# Substitutions in a nanobody against a Bacillus cereus group phage protein

The target is a phage protein from the Bacillus cereus group.

Target sequence: MNINIDNIAFEYITTYCDGYQLNDFNPSMVSVHYTLTKRNNVLSGVLTISFDEYKELTYNGLIDKVKEYVT

Starting nanobody (the binder), numbered sequentially along the chain: QVQLVESGGGLVQPGGSLRLSCAASGFIFKRVYVNWYRQVPGQGLEWVTSISSNGFTYYADSVKGRFTVSRDNPKSTVSLQMNSLKPEDTGVYYCMAFDTFLPSDKHWGQGTQVTVSS

A model of the two together, with the target as the first chain:
């Protein structure tokens, strides 16, 4: 099983809490676009994780997050 | 060798404008997430603004409406347009960047001085 990270995308979200608009200091969520390959079979997907978790990961950490998700 | 170099700092009167630049080398720049921080005398680092690899921008409340961050991927640069400058904007401005495939590997420039004084 081989996993490739194809792209990392960020989103802009304005969040309200009790009618009060929270400031957007960073993206809330990160989209990890991946391709899973096993023999001749290909599956592409998107894993969404929080920016707070994402910002501390290595490349291998990103791969491991995708592995946890797909297995 | 990954390197970030800030430029464009200087002395300006209150209400004036400056444009900072962060020049990046050694990155795959289309993948890079860039941040601006400032060191205010006697205080710690303060986050100012960020621009994601896919072009979304984020601003501290203290600079919203006055500062605009932008990127030029062909030139491997990020610019910070600072308008309506105030004395409290005085500080050393640093860019910090990471390859989005390597988010834990953060790189800092050496900084550029901005002084807003009458």

All structures and effects on binding described here are computed predictions, not measurements.

Trial 1. Introduced into this binder, S53Q+N54L is predicted to be a major setback for binding. Both positions lie in CDR2, where Ser53 only grazes the target's Ile8 and Phe10, while Asn54 packs against Phe10 and hydrogen bonds to its backbone. The variant has no reliable pose. Leucine's side chain cannot form that bond, a plausible cost, but the larger Gln53 could also be responsible.

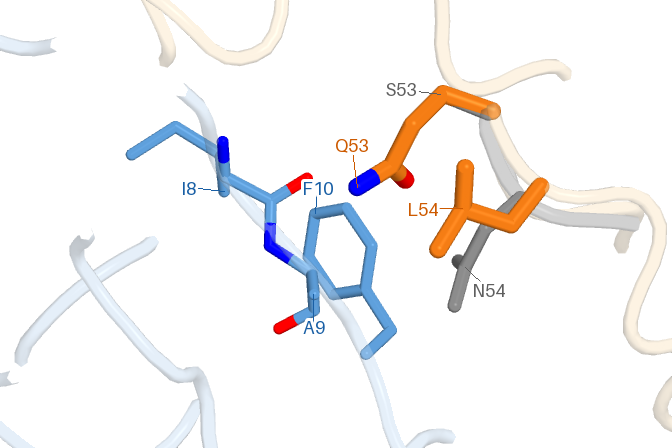
S53Q+N54L beside target Ile8, Ala9 and Phe10, overlaid on the starting pose, with old side chains gray, new ones orange and target residues blue. The close-ups each come from a single predicted structure, whose polar contacts are dashed; the discussion ignores those that don't recur across predictions.

Trial 2. For the S52D+Y59S variant, we'd expect binding to be stronger than the starting design's. Asp52 in CDR2 keeps serine's packing against target Phe10 and adds a hydrogen bond to Tyr12, whose hydroxyl is a natural partner for a carboxylate. Binder Tyr59 had only brushed target Asp24 and Phe25, and Ser59 makes no lasting contact.

In the framework, Tyr37 gains packing and a hydrogen bond with target Asp24, and Trp47 forms a backbone hydrogen bond with Asn23. Meanwhile, binder Tyr33 leaves target Phe51, Phe56 leaves Phe10, and Asn54 moves its hydrogen bond from the backbone of Phe10 to that of Ile8. Neither substitution can take sole credit, and both are carried forward in what is now the current lead.

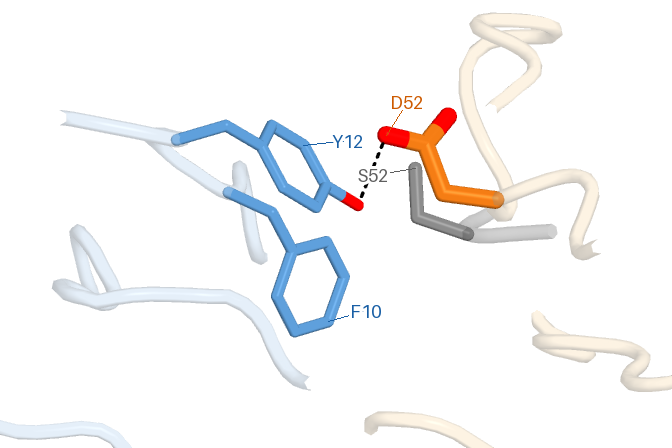
S52D with target Phe10 and Tyr12.

Trial 3. The predicted effect of N54I+F101Y on affinity is strongly detrimental. In the current lead, Asn54 bonds to the backbone of target Ile8, and Phe101 in CDR3 nestles against Ile5, Asn7, Ile8 and Tyr59. No trustworthy pose emerges for the variant. Isoleucine removes a polar side chain, while tyrosine brings a hydroxyl into a largely nonpolar site, so either could be at fault.

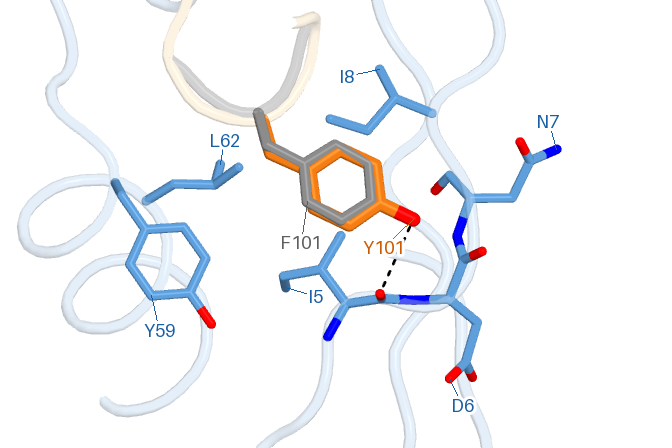
F101Y among target Ile5, Asn7, Ile8, Tyr59 and Leu62.

Trial 4. With S53L on the binder, computed affinity is sharply decreased relative to the current lead. Serine lightly touches target Ile8 and Phe10, and leucine makes equally faint contact with Asn7 and Ile8. Elsewhere, binder Asp52 loses its packing on target Phe10, and Phe98 loses its packing on Tyr54. The extra bulk seems to unsettle the interface while adding little.

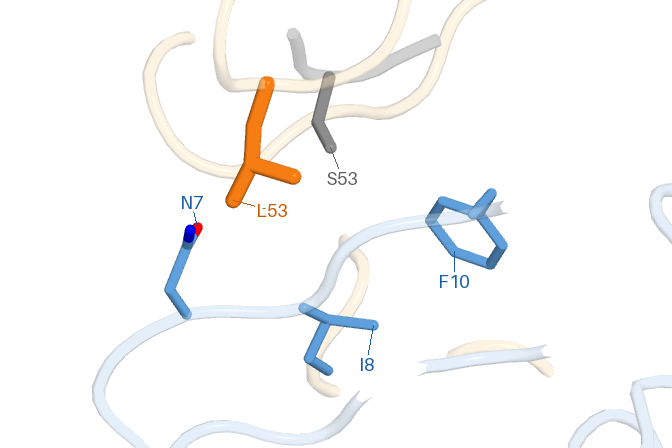
S53L near target Asn7, Ile8 and Phe10.

Trial 5. Introduced into the current lead, Y58P is a predicted improvement for binding. Tyr58 in CDR2 rests on the target loop residues Tyr12 and Phe25, whereas proline keeps only Tyr12. The contacts do not explain the gain, although proline's restricted backbone might help hold CDR2 in a suitable shape. The current lead becomes S52D+Y58P+Y59S.

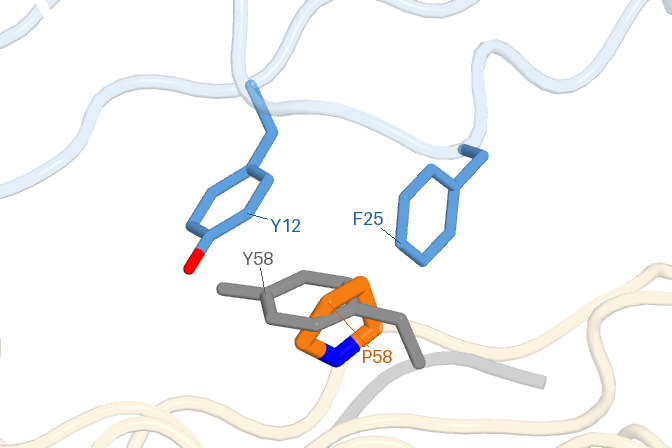
Y58P with target Tyr12 and Phe25.

Trial 6. For the L102M variant, we'd expect binding on par with the current lead's. Leu102 in CDR3 leans on target Thr58, and methionine leans on the neighboring Tyr59 instead. One nonpolar side chain appears to serve about as well as the other, and the lead keeps leucine.

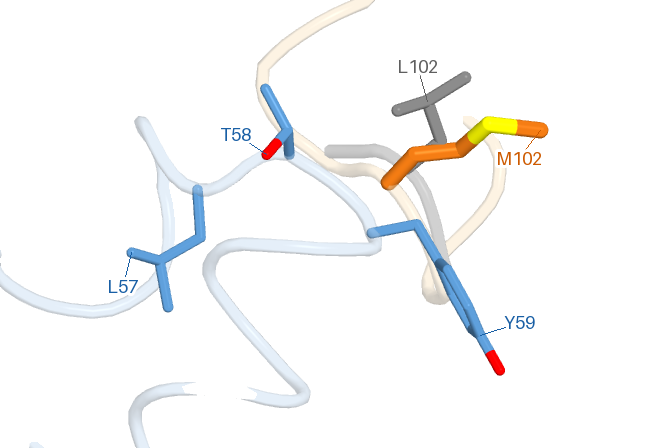
L102M beside target Leu57, Thr58 and Tyr59.

Trial 7. No appreciable effect on affinity is expected from S104H. Ser104 in CDR3 packs against target Glu56 and hydrogen bonds to the backbone of Leu57, in part through its own backbone. Histidine preserves these interactions and adds packing on Leu57 and Thr58, while binder Leu102 loses touch with Thr58. The preserved bonding may matter more than side chain size here. Serine stays.

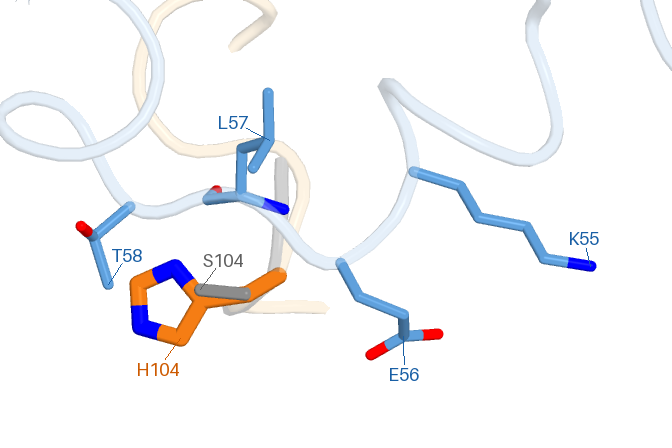
S104H along target Lys55, Glu56, Leu57 and Thr58.

Trial 8. With P103N on the binder, predicted affinity falls far below the current lead's. Pro103 in CDR3 sits against target Tyr54, Lys55 and Leu57, where a helix gives way to a loop. The asparagine variant cannot be placed with confidence. Proline probably supplies both a compact nonpolar surface and a constrained turn, neither of which a flexible, polar residue reproduces.

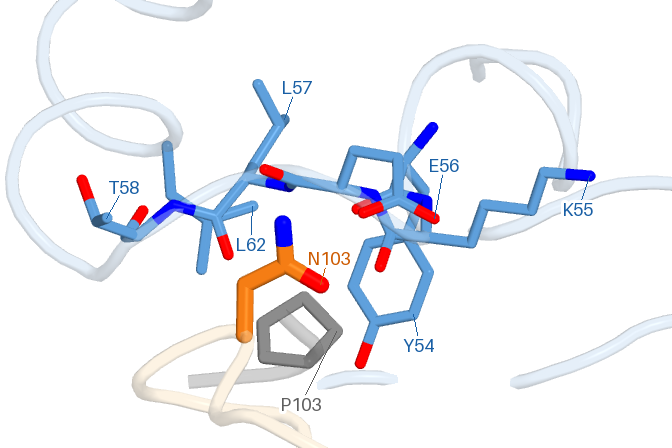
P103N overlaid on the lead's pose, near target Tyr54, Lys55 and Leu57.

Trial 9. Introduced together, P103W+S104I is modelled as a severe setback for binding. It replaces the CDR3 pair that follows the target from Tyr54 to Leu57, and no dependable pose results. Tryptophan is much larger than proline, and isoleucine lacks serine's hydrogen bonding hydroxyl. Trial 8 makes the loss of proline a reasonable suspect, but Ile104 is not tested separately.

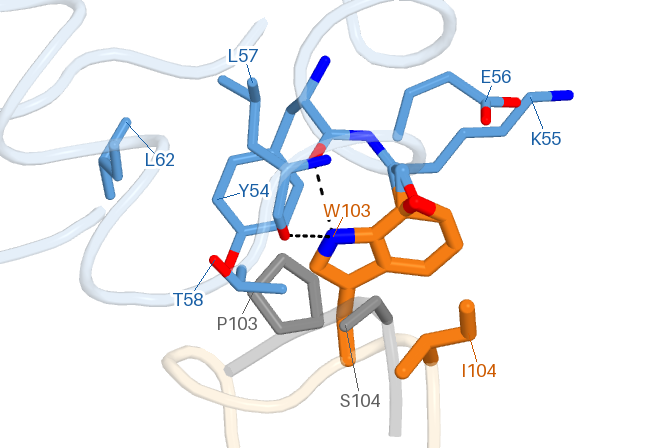
P103W+S104I facing target Tyr54, Lys55, Glu56 and Leu57.

Trial 10. For the D52P variant, we'd expect much weaker binding than the current lead's. Asp52 packs on target Phe10 and hydrogen bonds to Tyr12, whereas the proline variant yields no convincing pose. Proline cannot accept that bond with its side chain, and it may also distort CDR2. Its benefit at position 58 does not transfer to this site.

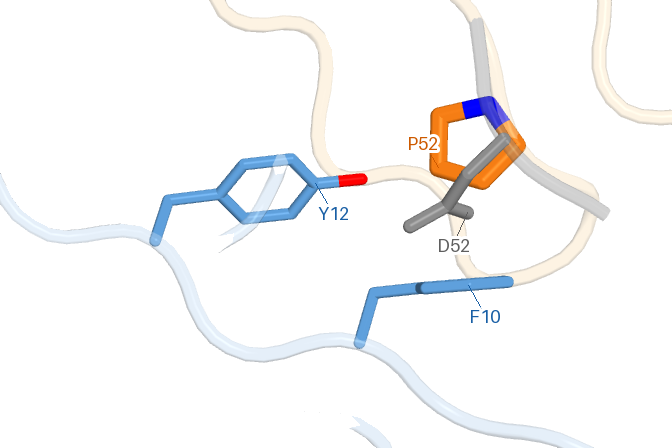
D52P overlaid on the lead's pose, with target Phe10 and Tyr12.

Trial 11. The computed effect of S53L on affinity, now in a lead containing Pro58, is strongly detrimental. This time leucine packs properly against target Phe10, which serine only skims, and binder Leu102 loses Thr58. That loss was harmless in trial 7, so the contacts do not account for the drop. Together with trial 4, the result suggests that position 53 is best kept small.

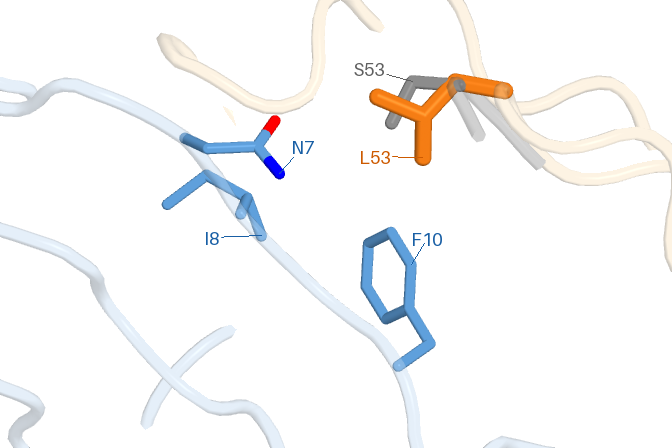
S53L beside target Asn7, Ile8 and Phe10.

Trial 12. With Y33W on the binder, expected affinity is greatly decreased relative to the current lead. Tyr33 in CDR1 packs against target Phe10 and Pro27 and hydrogen bonds to Tyr12. Tryptophan retains the packing and reaches Phe51, but the hydrogen bond disappears, the pose shifts, and binder Leu102 leaves Thr58. A larger ring apparently cannot make up for tyrosine's fit and hydroxyl.

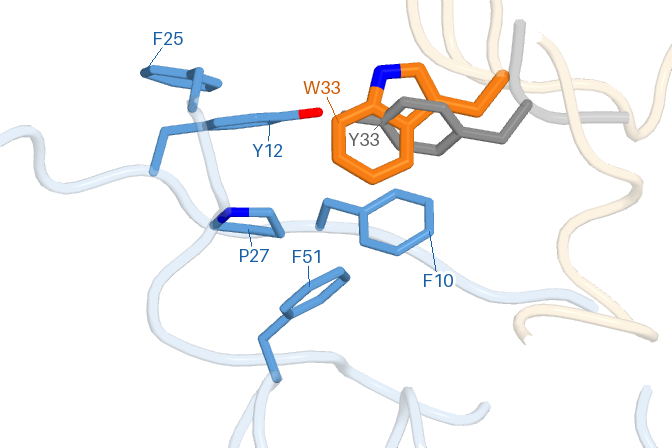
Y33W among target Phe10, Tyr12, Pro27 and Phe51.

Trial 13. Introduced into this binder, T100V+P103D is predicted to be a large setback for binding. Thr100 in CDR3 packs on target Ile8 and Phe10, and its backbone hydrogen bonds to Tyr54. The variant's placement is uncertain. Valine keeps threonine's shape without the hydroxyl, while aspartate puts a charge where Pro103 meets target Tyr54 and Leu57. The second change looks more disruptive, but their effects cannot be separated.

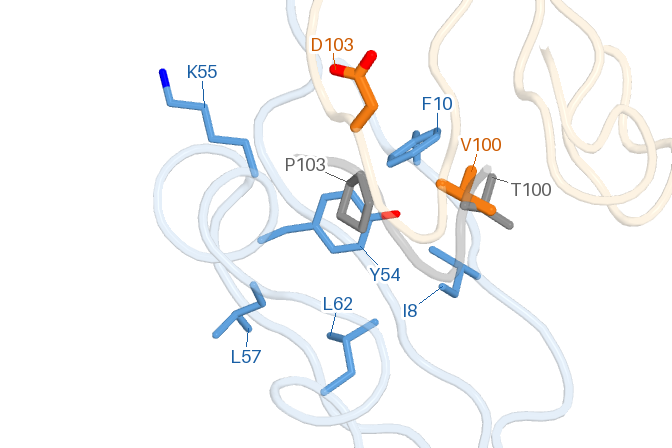
T100V+P103D with target Ile8, Phe10, Tyr54, Lys55 and Leu57.

Trial 14. For the Y33D variant, we'd expect binding to be far weaker than the current lead's. No credible pose is found. Aspartate can form hydrogen bonds, but it is probably too short to reproduce tyrosine's link to target Tyr12, and it offers no ring to lay against Phe10 and Pro27.

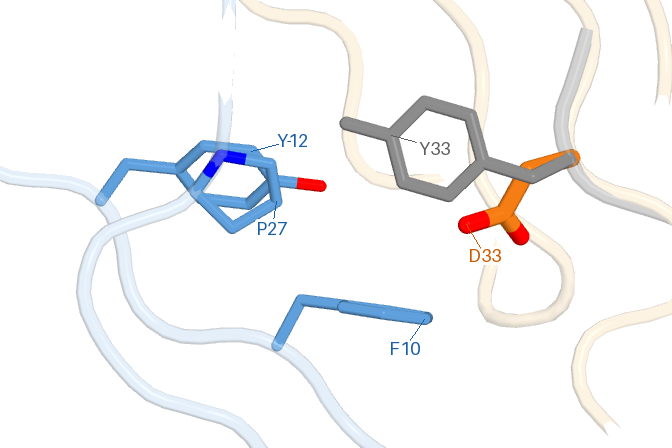
D52-adjacent target residues aside, Y33D is shown on the lead's pose with target Phe10, Tyr12 and Pro27.

Trial 15. The modelled effect of D52F on affinity is highly detrimental, and the variant has no well-defined pose. A phenyl ring might seem a good match for target Phe10 and Tyr12, but it gives up aspartate's hydrogen bond and needs much more room. As with proline in trial 10, a nonpolar replacement seems ill suited to this position.

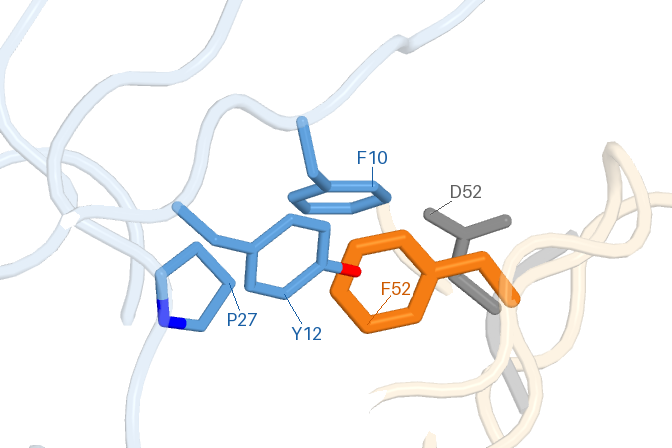
D52F overlaid on the lead's pose, near target Phe10, Tyr12 and Pro27.

Trial 16. With D52S+S59Y on the binder, predicted affinity is far below the current lead's. This reverses trial 2 while retaining Pro58. Ser52 still packs on target Phe10 but lacks the bond to Tyr12, and Tyr59 just brushes Gln21. New packing of binder Asn54 on target Ala9 and of Phe56 on Phe10 does not compensate, and Leu102 loses Thr58. The result supports the Asp52 and Ser59 pair, with the hydrogen bond a likely contributor.

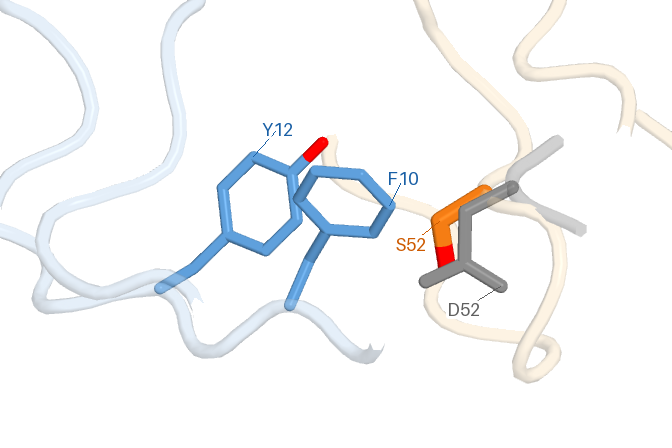
D52S with target Phe10 and Tyr12.

Trial 17. Introduced into the current lead, Y33Q+S50N is expected to set binding back substantially. Gln33 has only glancing contact with target Phe10 and Tyr12, in place of tyrosine's packing and hydrogen bond. In CDR2, Ser50 has no steady target contact, and Asn50 merely grazes Tyr12 and Phe25. Binder Phe98 also leaves target Phe51, and Leu102 leaves Thr58. Losing Tyr33 is the likelier cause, given trials 12 and 14, though Asn50 may contribute.

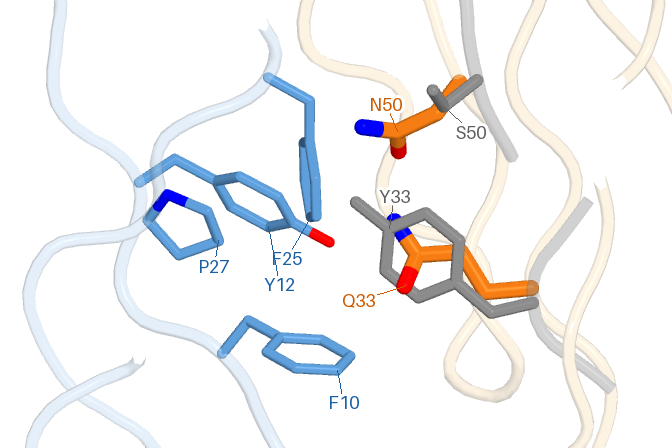
Y33Q+S50N near target Phe10, Tyr12, Phe25 and Pro27.

Trial 18. For the Y33E+D52L variant, we'd expect binding to be much weaker than the current lead's. Tyr33 and Asp52 each pack on target Phe10 and bond to Tyr12, but neither replacement holds a stable contact, and the binder adopts a different pose. This suggests that the original pair helps fix the nanobody's orientation.

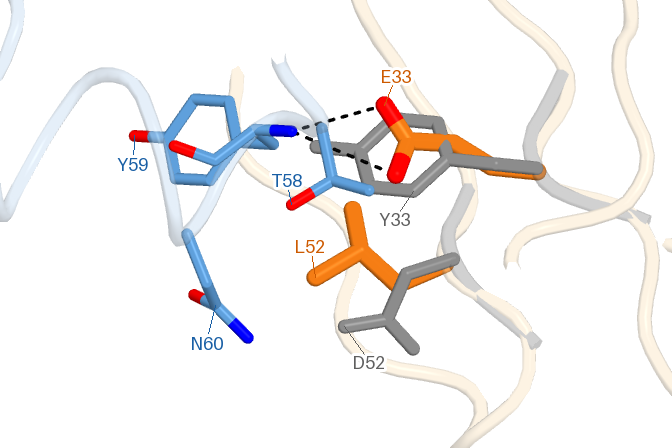
Y33E+D52L with the lead overlaid on the variant's pose, alongside target Thr58, Tyr59 and Asn60.

Trial 19. The predicted effect of F101L+P103I on affinity is detrimental, though milder than the other losses. Leu101 keeps phenylalanine's contacts with target Ile5, Ile8 and Tyr59 but misses Asn7. Ile103 keeps Tyr54 and Lys55, trading Leu57 for Phe51. Elsewhere, binder Phe98 loses target Phe51, Leu102 loses Thr58, and Ser104 loses Glu56. These moderately sized nonpolar residues seem to preserve much of the packing while fitting CDR3 less well, and the lead is unchanged.

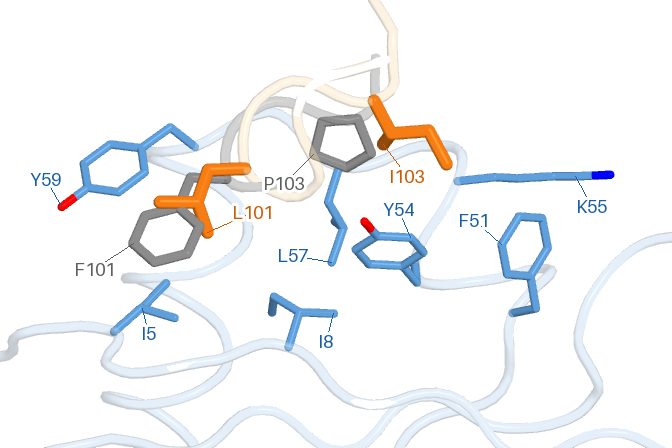
F101L+P103I among target Ile5, Ile8, Phe51, Tyr54, Lys55, Leu57 and Tyr59.

The best design overall is S52D+Y58P+Y59S, from trials 2 and 5. It has a confidently modelled interface and is predicted to bind better than the starting nanobody.

Final sequence: QVQLVESGGGLVQPGGSLRLSCAASGFIFKRVYVNWYRQVPGQGLEWVTSIDSNGFTPSADSVKGRFTVSRDNPKSTVSLQMNSLKPEDTGVYYCMAFDTFLPSDKHWGQGTQVTVSS

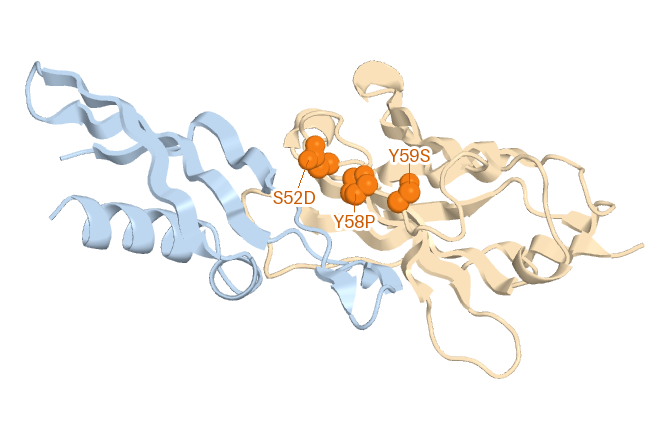
The whole final complex, with the target pale blue, the binder pale orange and the side chains that differ from the start as orange spheres.

Around target Phe10 and Tyr12, the predictions favor side chains that combine packing with hydrogen bonding: tyrosine at binder position 33 and aspartate at 52. Nearby, they favor a small serine at 53, proline at 58, and serine at 59, which is tested only together with position 52. Asn54 bonds to the target's strand backbone and seems worth keeping, although it is never changed alone.

In CDR3, the predictions favor a largely nonpolar fit, with Phe98 against target Phe51 and Tyr54, Thr100 against Ile8 and Phe10, Phe101 against Ile5, Ile8 and Tyr59, and Pro103 against Tyr54, Lys55 and Leu57. Of these, only Pro103 is tested alone. Binder residues 104 and 106 add hydrogen bonds to the backbone of target Leu57 and Lys55, respectively. Position 102 accepts leucine or methionine, and 104 accepts serine or histidine.

The changes to avoid, by these predictions, are replacing Tyr33 or Pro103, putting a nonpolar residue at 52, and adding bulk at 53. Extra packing alone never improves predicted binding in these trials, so the models favor preserving the hydrogen bonds and loop shapes that position the binder.